The starting design was a 94-residue minibinder that lay with its second and third helices against the target, the NfeD-like C-terminal, partner-binding domain. Every structure described here was modelled, and every gain, loss or lack of change was estimated by computation rather than measured.

Target sequence: MHSDLSPSGRTGVLLVGTRGQRGPGEVLIRIRGGLETFLAWSDTELPKGTTVLVVDTRGRRTVDVVAWDASEPTS

Starting binder sequence: SNMTNAEKKAEVKRKSKEMIKDLKILLKNAPKAKPEDWEFVAIQAVLTKYTAKKIKGGERYKKMVKVLAEIKRLLFLQDVKGLRKALKKIEKLV

Predicted starting complex, target first:
Amino acid sequence: MHSDLSPSGRTGVLLVGTRGQRGPGEVLIRIRGGLETFLAWSDTELPKGTTVLVVDTRGRRTVDVVAWDASEPTS
Amino acid sequence: SNMTNAEKKAEVKRKSKEMIKDLKILLKNAPKAKPEDWEFVAIQAVLTKYTAKKIKGGERYKKMVKVLAEIKRLLFLQDVKGLRKALKKIEKLV
Repeated sequence: MHSDLSPSGRTGVLLVGTRGQRGPGEVLIRIRGGLETFLAWSDTELPKGTTVLVVDTRGRRTVDVVAWDASEPTS
Repeated sequence: SNMTNAEKKAEVKRKSKEMIKDLKILLKNAPKAKPEDWEFVAIQAVLTKYTAKKIKGGERYKKMVKVLAEIKRLLFLQDVKGLRKALKKIEKLV
């Protein structure tokens, strides 16, 4: 069961691009009635401004994200 | 996260069953469905796909990843006929 407080399953926008395995970016997510930032890791590099979906959490305000693109079938 | 391979398999099964349930409800009510209803199931499909991608070994899970990607695409297109076919595919894999 998903917690209403969990970032998993929420979309957001990257404020700082991700660098794949080389380093996280930062994602802005609407959660808990406000906007919060999390460190964001992704398998591929995603530039600033990319809409992403949070697919997992790592704790300590760190999440895993994927590109959330209506046109991309393999995301 | 540090889930074991067995824990990932259990999580995929749980997420797949939940997604399948919600997909069946969506397709039954498709004429009245709102864009957010389609998006909700698409998110479930992608979350399930992500967990399945991390499972080591097993052709079954590679096939599940492909079908879940297809389901996400068909949900964005609101392709009811395509989704009914893909539903049959994913049910055989779960």

From helix 2, the binder's Ile43, Val46, Leu47 and Tyr50 covered a nonpolar patch formed by the target's Gly9, Leu53, Val55 and Trp68, and its Lys54 paired with target Asp43. The binder's Lys49, Lys72, Arg73 and Phe76 met the target's C-terminal loop, the two lysines through hydrogen bonds to its backbone. Each variant was compared with the baseline, the best design up to that point, and was carried forward only where stated.

## Position 50

Arginine in place of the binder's Tyr50 was expected to reduce affinity. Like the tyrosine, it lay against target Val55, but the pose shifted: binder Leu47 left target Gly9, and binder Lys54 lost its salt bridge to target Asp43. In this setting the new charge found no partner to offset those losses.

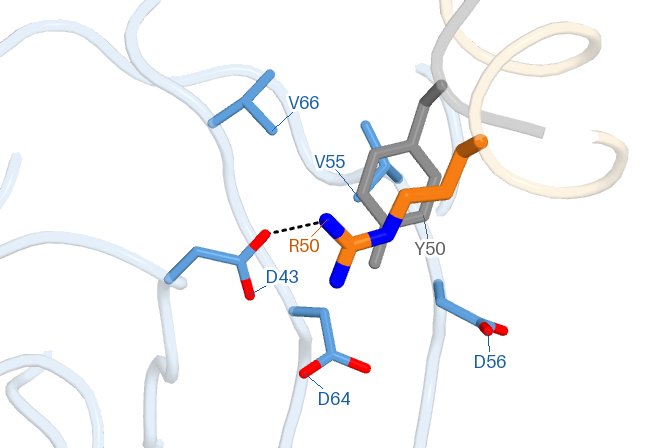
Arginine in place of binder Tyr50 near target Val55 and Asp64, with the old side chain gray, the new one orange and target residues blue. These views use one predicted model apiece and draw its polar contacts as dashes; the text counts only contacts that most of the models share.

## Position 42

With tryptophan in place of the binder's Ala42, predicted binding was much weaker. The alanine, on helix 2, had only grazed target Trp68, and the variant could not be placed reliably on the target. A large indole probably needed more room than this site offered.

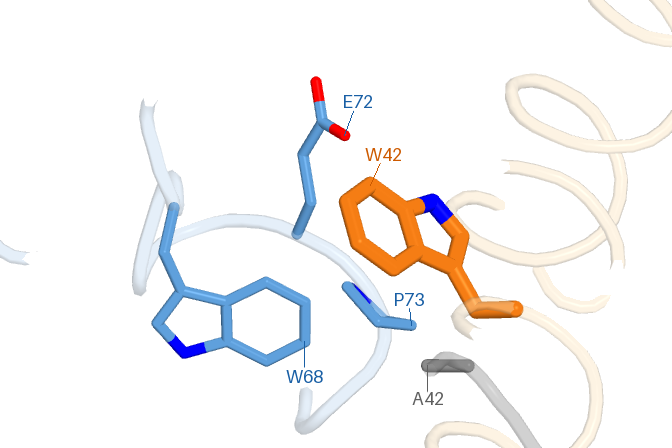
Tryptophan in place of binder Ala42, with target Trp68, Glu72 and Pro73.

## Position 73

Lysine in place of the binder's Arg73 left predicted binding about the same. The arginine had rested on target Pro73, whereas the lysine made no lasting contact. That contact from helix 3 apparently contributed little.

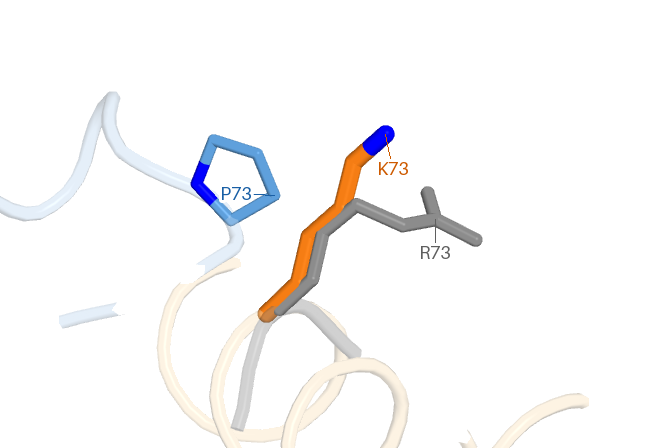
Lysine in place of binder Arg73, with target Pro73.

## Position 14

Tyrosine in place of the binder's Arg14 had no appreciable effect on expected affinity. Neither side chain, on helix 1, held a steady contact with the target. Elsewhere binder Phe76 gained a contact with target Asp69, without evident benefit.

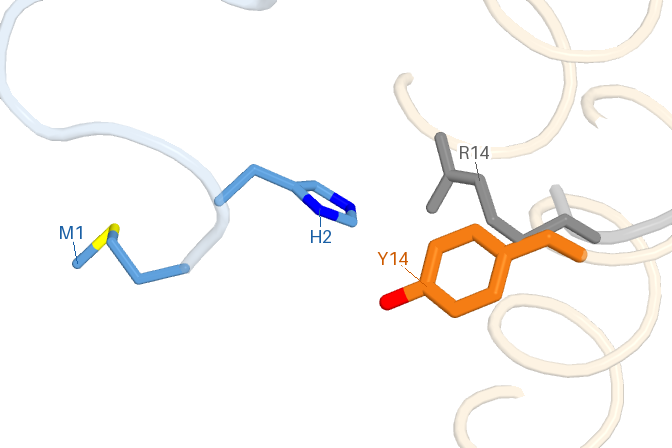
Tyrosine in place of binder Arg14, with target Met1 and His2.

## Positions 42, 72 and 73

The next variant had valine in place of the binder's Ala42, histidine in place of Lys72 and lysine in place of Arg73. It was expected to reduce affinity sharply. The valine reached target Trp68, but binder Val46 lost that same ring and binder Leu47 left target Gly9. The histidine leaned on target Pro73 and gave up the lysine's hydrogen bond to the backbone of target Glu72. Since lysine at 73 had been harmless alone, the other substitutions were likelier causes, though their effects could not be separated.

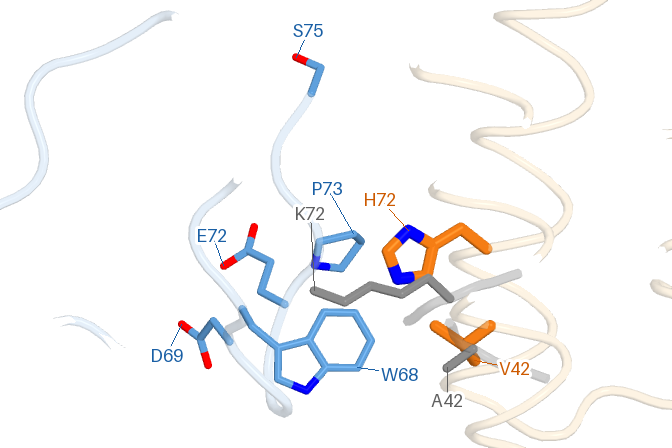
Histidine in place of binder Lys72 and valine in place of Ala42, with target Trp68, Glu72 and Pro73.

## Positions 1, 47 and 69

Predicted binding was far weaker with asparagine in place of the binder's Ser1, tryptophan in place of Leu47 and valine in place of Ala69. No dependable pose emerged. The serine and alanine had been at the fringe of the interface, while the leucine had sat on target Gly9 and Val55. Crowding by tryptophan against these strands was a plausible cause, but it was not tested alone.

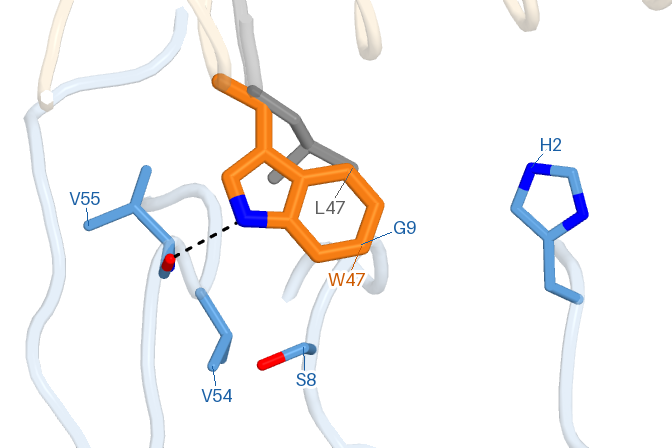
Tryptophan in place of binder Leu47, with target Gly9, Val54 and Val55.

## Positions 14, 49 and 50

Leucine in place of the binder's Arg14, with arginines in place of Lys49 and Tyr50, was expected to enhance affinity, and this variant became the baseline. Leu14 stayed clear of the target. Arg49 lay on target Pro73 and hydrogen-bonded to the backbone of Ser75, where the lysine had bonded to that of Thr74. Arg50 formed a salt bridge with target Asp64, replacing the tyrosine's contact with Val55.

The pose shifted as well. Binder Glu39 arrived on target Leu53 and Trp68, while binder Ile43 and Val46 left Trp68 and settled toward Val55. Arginine at 50 had been unfavorable alone, so its value seemed to depend on a pose that let it reach a carboxylate. No single substitution could be credited.

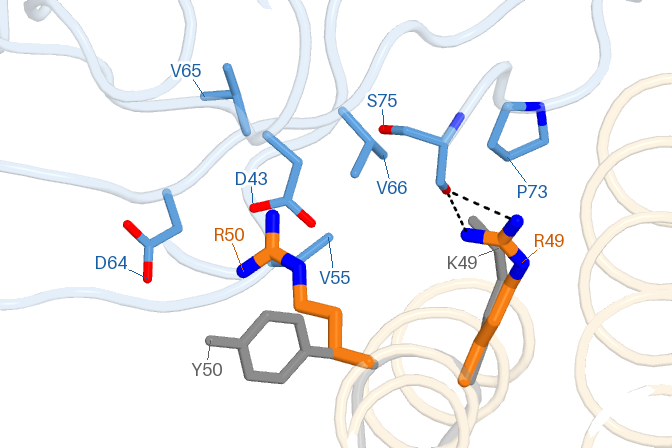
Arginines in place of binder Tyr50 and Lys49, with the old binder laid onto the new pose, near target Asp64, Pro73 and Ser75.

## Positions 72, 73 and 76

Phenylalanine in place of the binder's Lys72, histidine in place of Arg73 and lysine in place of Phe76 made predicted binding much weaker. In the new baseline, Lys72 had hydrogen-bonded to the backbone of target Ala67, Arg73 had paired with target Glu72, and Phe76 had covered target Trp68, Asp69 and Ala70.

The variant lost that hydrogen bond and salt bridge. Its Phe72 met target Val66, Trp68 and Thr74, and its Lys76 bonded to the loop backbone, but these new contacts did not compensate. The loop appeared to prefer the original arrangement of charge and ring.

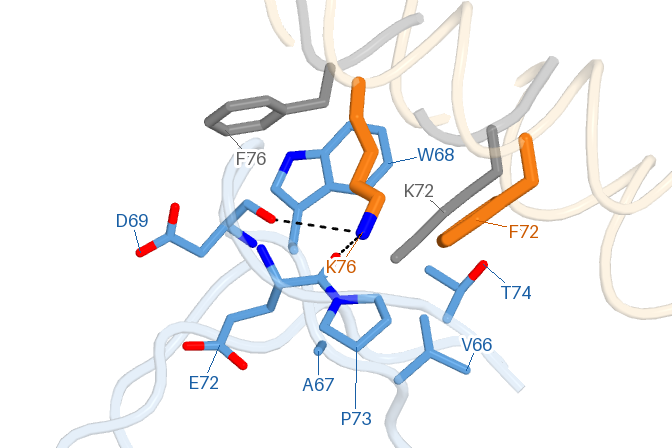
Lysine in place of binder Phe76 and phenylalanine in place of Lys72, with target Ala67, Trp68, Asp69 and Glu72.

## Position 46

A large drop in affinity was predicted for leucine in place of the binder's Val46. The valine had nestled against target Val55 and Val66, and with leucine the model found no convincing pose. Both residues are hydrophobic, so the likely problem was shape: leucine reaches farther and may have held helix 2 away from the strands.

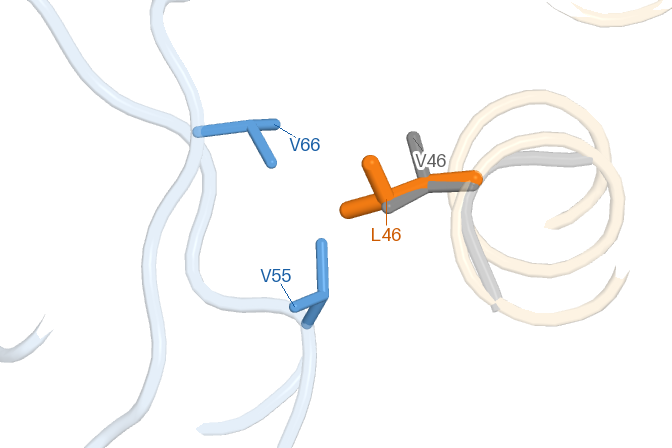
Leucine in place of binder Val46, with the variant laid onto the earlier pose, beside target Val55 and Val66.

## Position 53

Leucine in place of the binder's Lys53 was expected to reduce affinity greatly. The lysine had lain along target Ser75 and donated a hydrogen bond to its backbone, which a leucine side chain cannot do. The leucine hardly reached Ser75, and the pose slipped, with binder Ile43 and Val46 leaving target Val55 and returning to Trp68. The lysine thus seemed to help hold helix 2 in register.

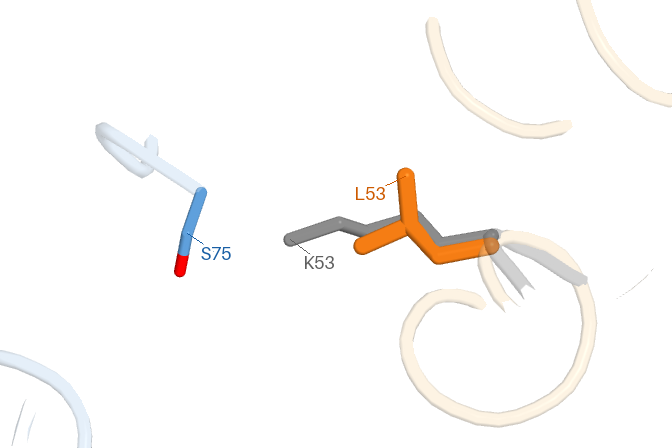
Leucine in place of binder Lys53, with the old binder laid onto the new pose, beside target Ser75.

## Position 43

With alanine in place of the binder's Ile43, predicted binding was stronger, and the variant became the baseline. The methyl group still touched target Leu53 and Val55. Around it, binder Glu39 moved from target Leu53 to Thr11, binder Leu47 moved from target Val55 to Asp56, and binder Arg50 added packing against target Asp64. Removing bulk probably let the helix seat more comfortably on the strands.

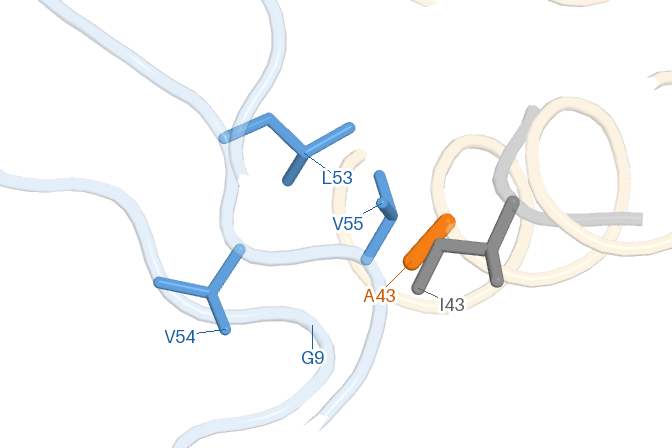
Alanine in place of binder Ile43, with target Gly9, Leu53 and Val55.

## Positions 43, 49 and 72

Aspartate in place of the binder's Ala43, glutamate in place of Arg49 and arginine in place of Lys72 gave far weaker predicted binding. The pose became uncertain, leaving only the old contacts as a guide. Aspartate would have pressed a charge against target Leu53 and Val55, and glutamate could not donate the arginine's hydrogen bond to the backbone of target Ser75. Binder Lys72 had by now bonded to the backbone of target Ala67, Asp69 and Ser71 and formed a salt bridge with Asp69. Any of the substitutions could have contributed.

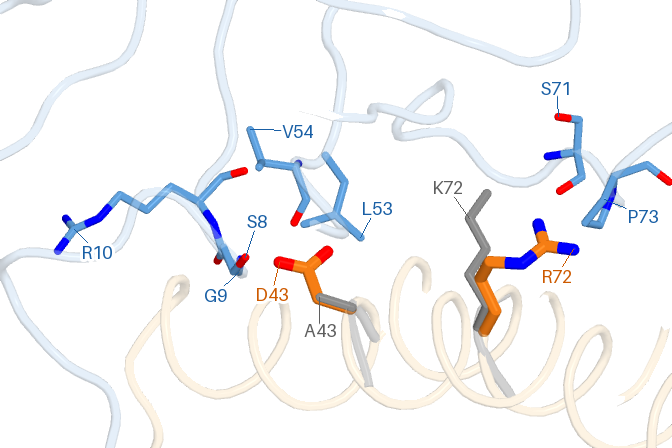
Aspartate in place of binder Ala43 and arginine in place of Lys72, with the variant laid onto the earlier pose, near target Leu53, Ser71 and Pro73.

## Positions 40, 69, 70 and 73

This variant had tyrosine in place of the binder's Phe40, serine in place of Ala69, lysine in place of Glu70 and lysine in place of Arg73. It was expected to enhance affinity and became the baseline. Tyr40 kept the ring's contact with target His2. Ser69 moved from target Pro73 to Glu72, which Lys70 brushed and Lys73 touched along with Ala70.

Binder Arg49 and Lys53 also gained hydrogen bonds to the backbone of target Pro73 and Thr74, respectively. Exchanging an acid for a base may have suited this acidic loop, although no substitution's share was isolated.

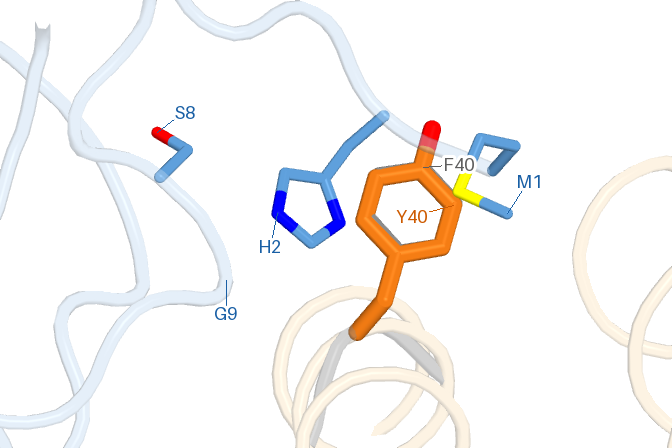
Tyrosine in place of binder Phe40, with target Met1, His2 and Gly9.

## Position 72

Predicted binding weakened with arginine in place of the binder's Lys72. The arginine kept the salt bridge to target Asp69 and the backbone bonds to Asp69 and Ser71, but lost the bond to Ala67 and the packing on Trp68 and Pro73. Binder Arg50 also parted from target Asp64. The loop seemed to fit a compact ammonium group better than a broad, flat guanidinium of the same charge.

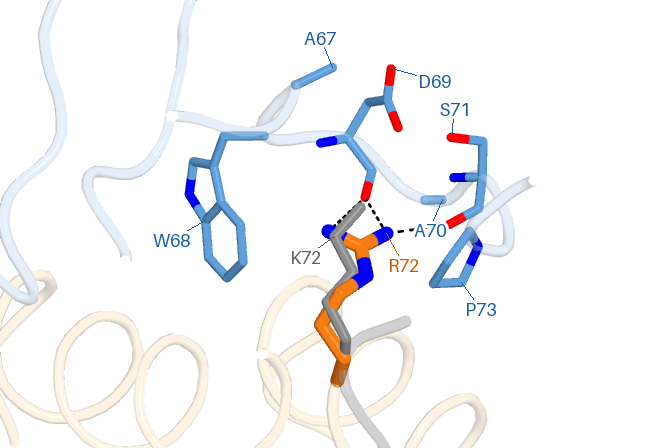
Arginine in place of binder Lys72, with target Ala67, Asp69 and Ser71.

## Position 72 again

Leucine in place of the binder's Lys72 was expected to cut affinity severely. The side chain's hydrogen bonds and salt bridge vanished, and the leucine only skimmed target Trp68 and Pro73. Binder Arg49 lost its hold on target Pro73 and Ser75 too. Taken with the smaller penalty for arginine, this suggested that a charged hydrogen-bond donor mattered most here, with lysine's shape adding to the fit.

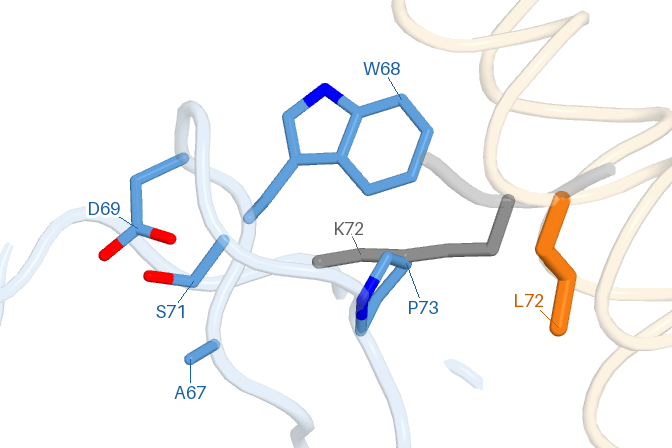
Leucine in place of binder Lys72, with target Trp68, Asp69 and Pro73.

## Position 40

Expected affinity was essentially unchanged by lysine in place of the binder's Tyr40. The contact with target His2 disappeared, and the lysine made only a glancing approach to Gly9. An aromatic ring at this edge of the interface appeared dispensable.

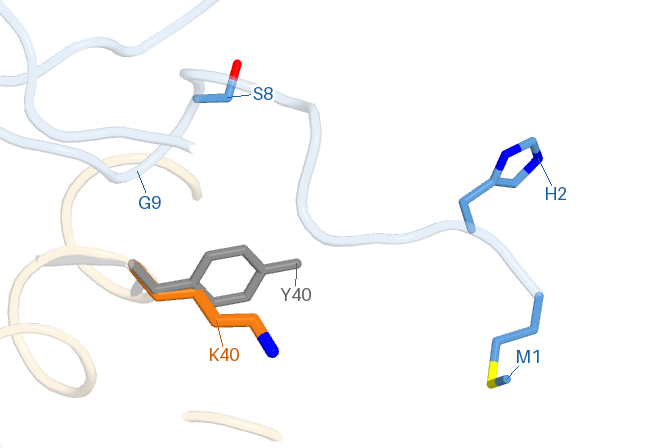
Lysine in place of binder Tyr40, with target His2 and Gly9.

## Positions 70, 73 and 76

Glutamine in place of the binder's Lys70, valine in place of Lys73 and methionine in place of Phe76 led to much weaker predicted binding. The contacts did not explain this. Gln70 still brushed target Glu72, Val73 kept the lysine's partners and added target Ser71, and Met76 covered the same residues as the ring. Less positive charge beside the acidic loop, or the loss of a rigid aromatic face, may have been responsible.

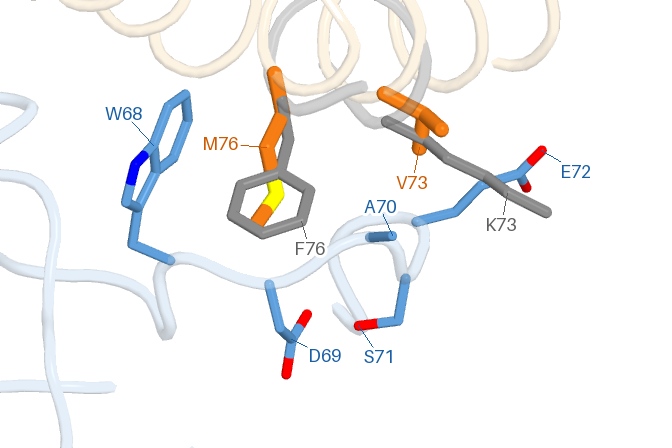
Methionine in place of binder Phe76 and valine in place of Lys73, with target Trp68, Ala70 and Glu72.

## Position 76

Tyrosine in place of the binder's Phe76 made little difference to predicted binding. Either ring lay on target Trp68, Asp69 and Ala70, and the added hydroxyl brought no new contact.

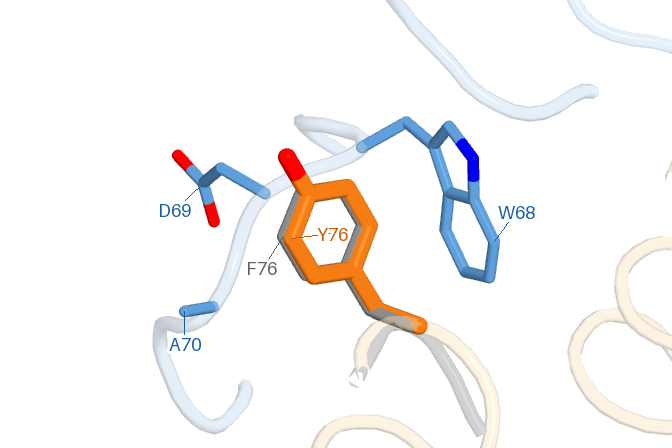
Tyrosine in place of binder Phe76, with target Trp68, Asp69 and Ala70.

## The final design and the target's preferences

The best design was the variant made at positions 40, 69, 70 and 73. It differed from the start by Leu14, Tyr40, Ala43, Arg49, Arg50, Ser69, Lys70 and Lys73. Its predicted binding was far stronger than the starting design's, and its interface was modelled with confidence.

Final binder sequence: SNMTNAEKKAEVKLKSKEMIKDLKILLKNAPKAKPEDWEYVAAQAVLTRRTAKKIKGGERYKKMVKVLSKIKKLLFLQDVKGLRKALKKIEKLV

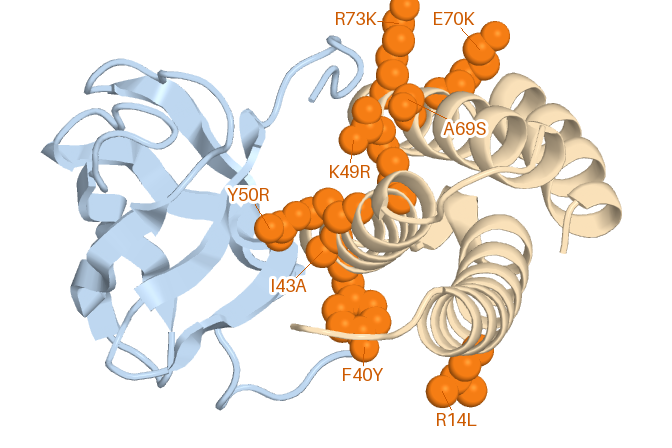
The whole final complex, with the target pale blue, the binder pale orange and the side chains that differ from the start as orange spheres.

Against the target's strands and Trp68, the predictions favored small nonpolar side chains on the binder: alanine at 42 by Trp68, alanine at 43 on Leu53 and Val55, and valine at 46 on Val55 and Val66. Beside this patch, arginine at binder position 50 suited a pose in which it could pair with target Asp64.

Along the target's acidic C-terminal loop, they favored long, positive hydrogen-bond donors. Lysine at binder position 72 engaged the backbone and Asp69, while lysine at 53 and arginine at 49 held the backbone from Pro73 to Ser75. Phenylalanine or tyrosine served at binder position 76, and basic residues at 70 and 73 had more tentative support. Binder positions 14 and 40 tolerated varied chemistry.

The predictions argued most clearly against extra bulk at binder positions 42 and 46, and against replacing the lysines at 53 and 72, even with arginine at the latter. On evidence from combined substitutions only, they also disfavored tryptophan at 47 and acidic side chains at 43 and 49.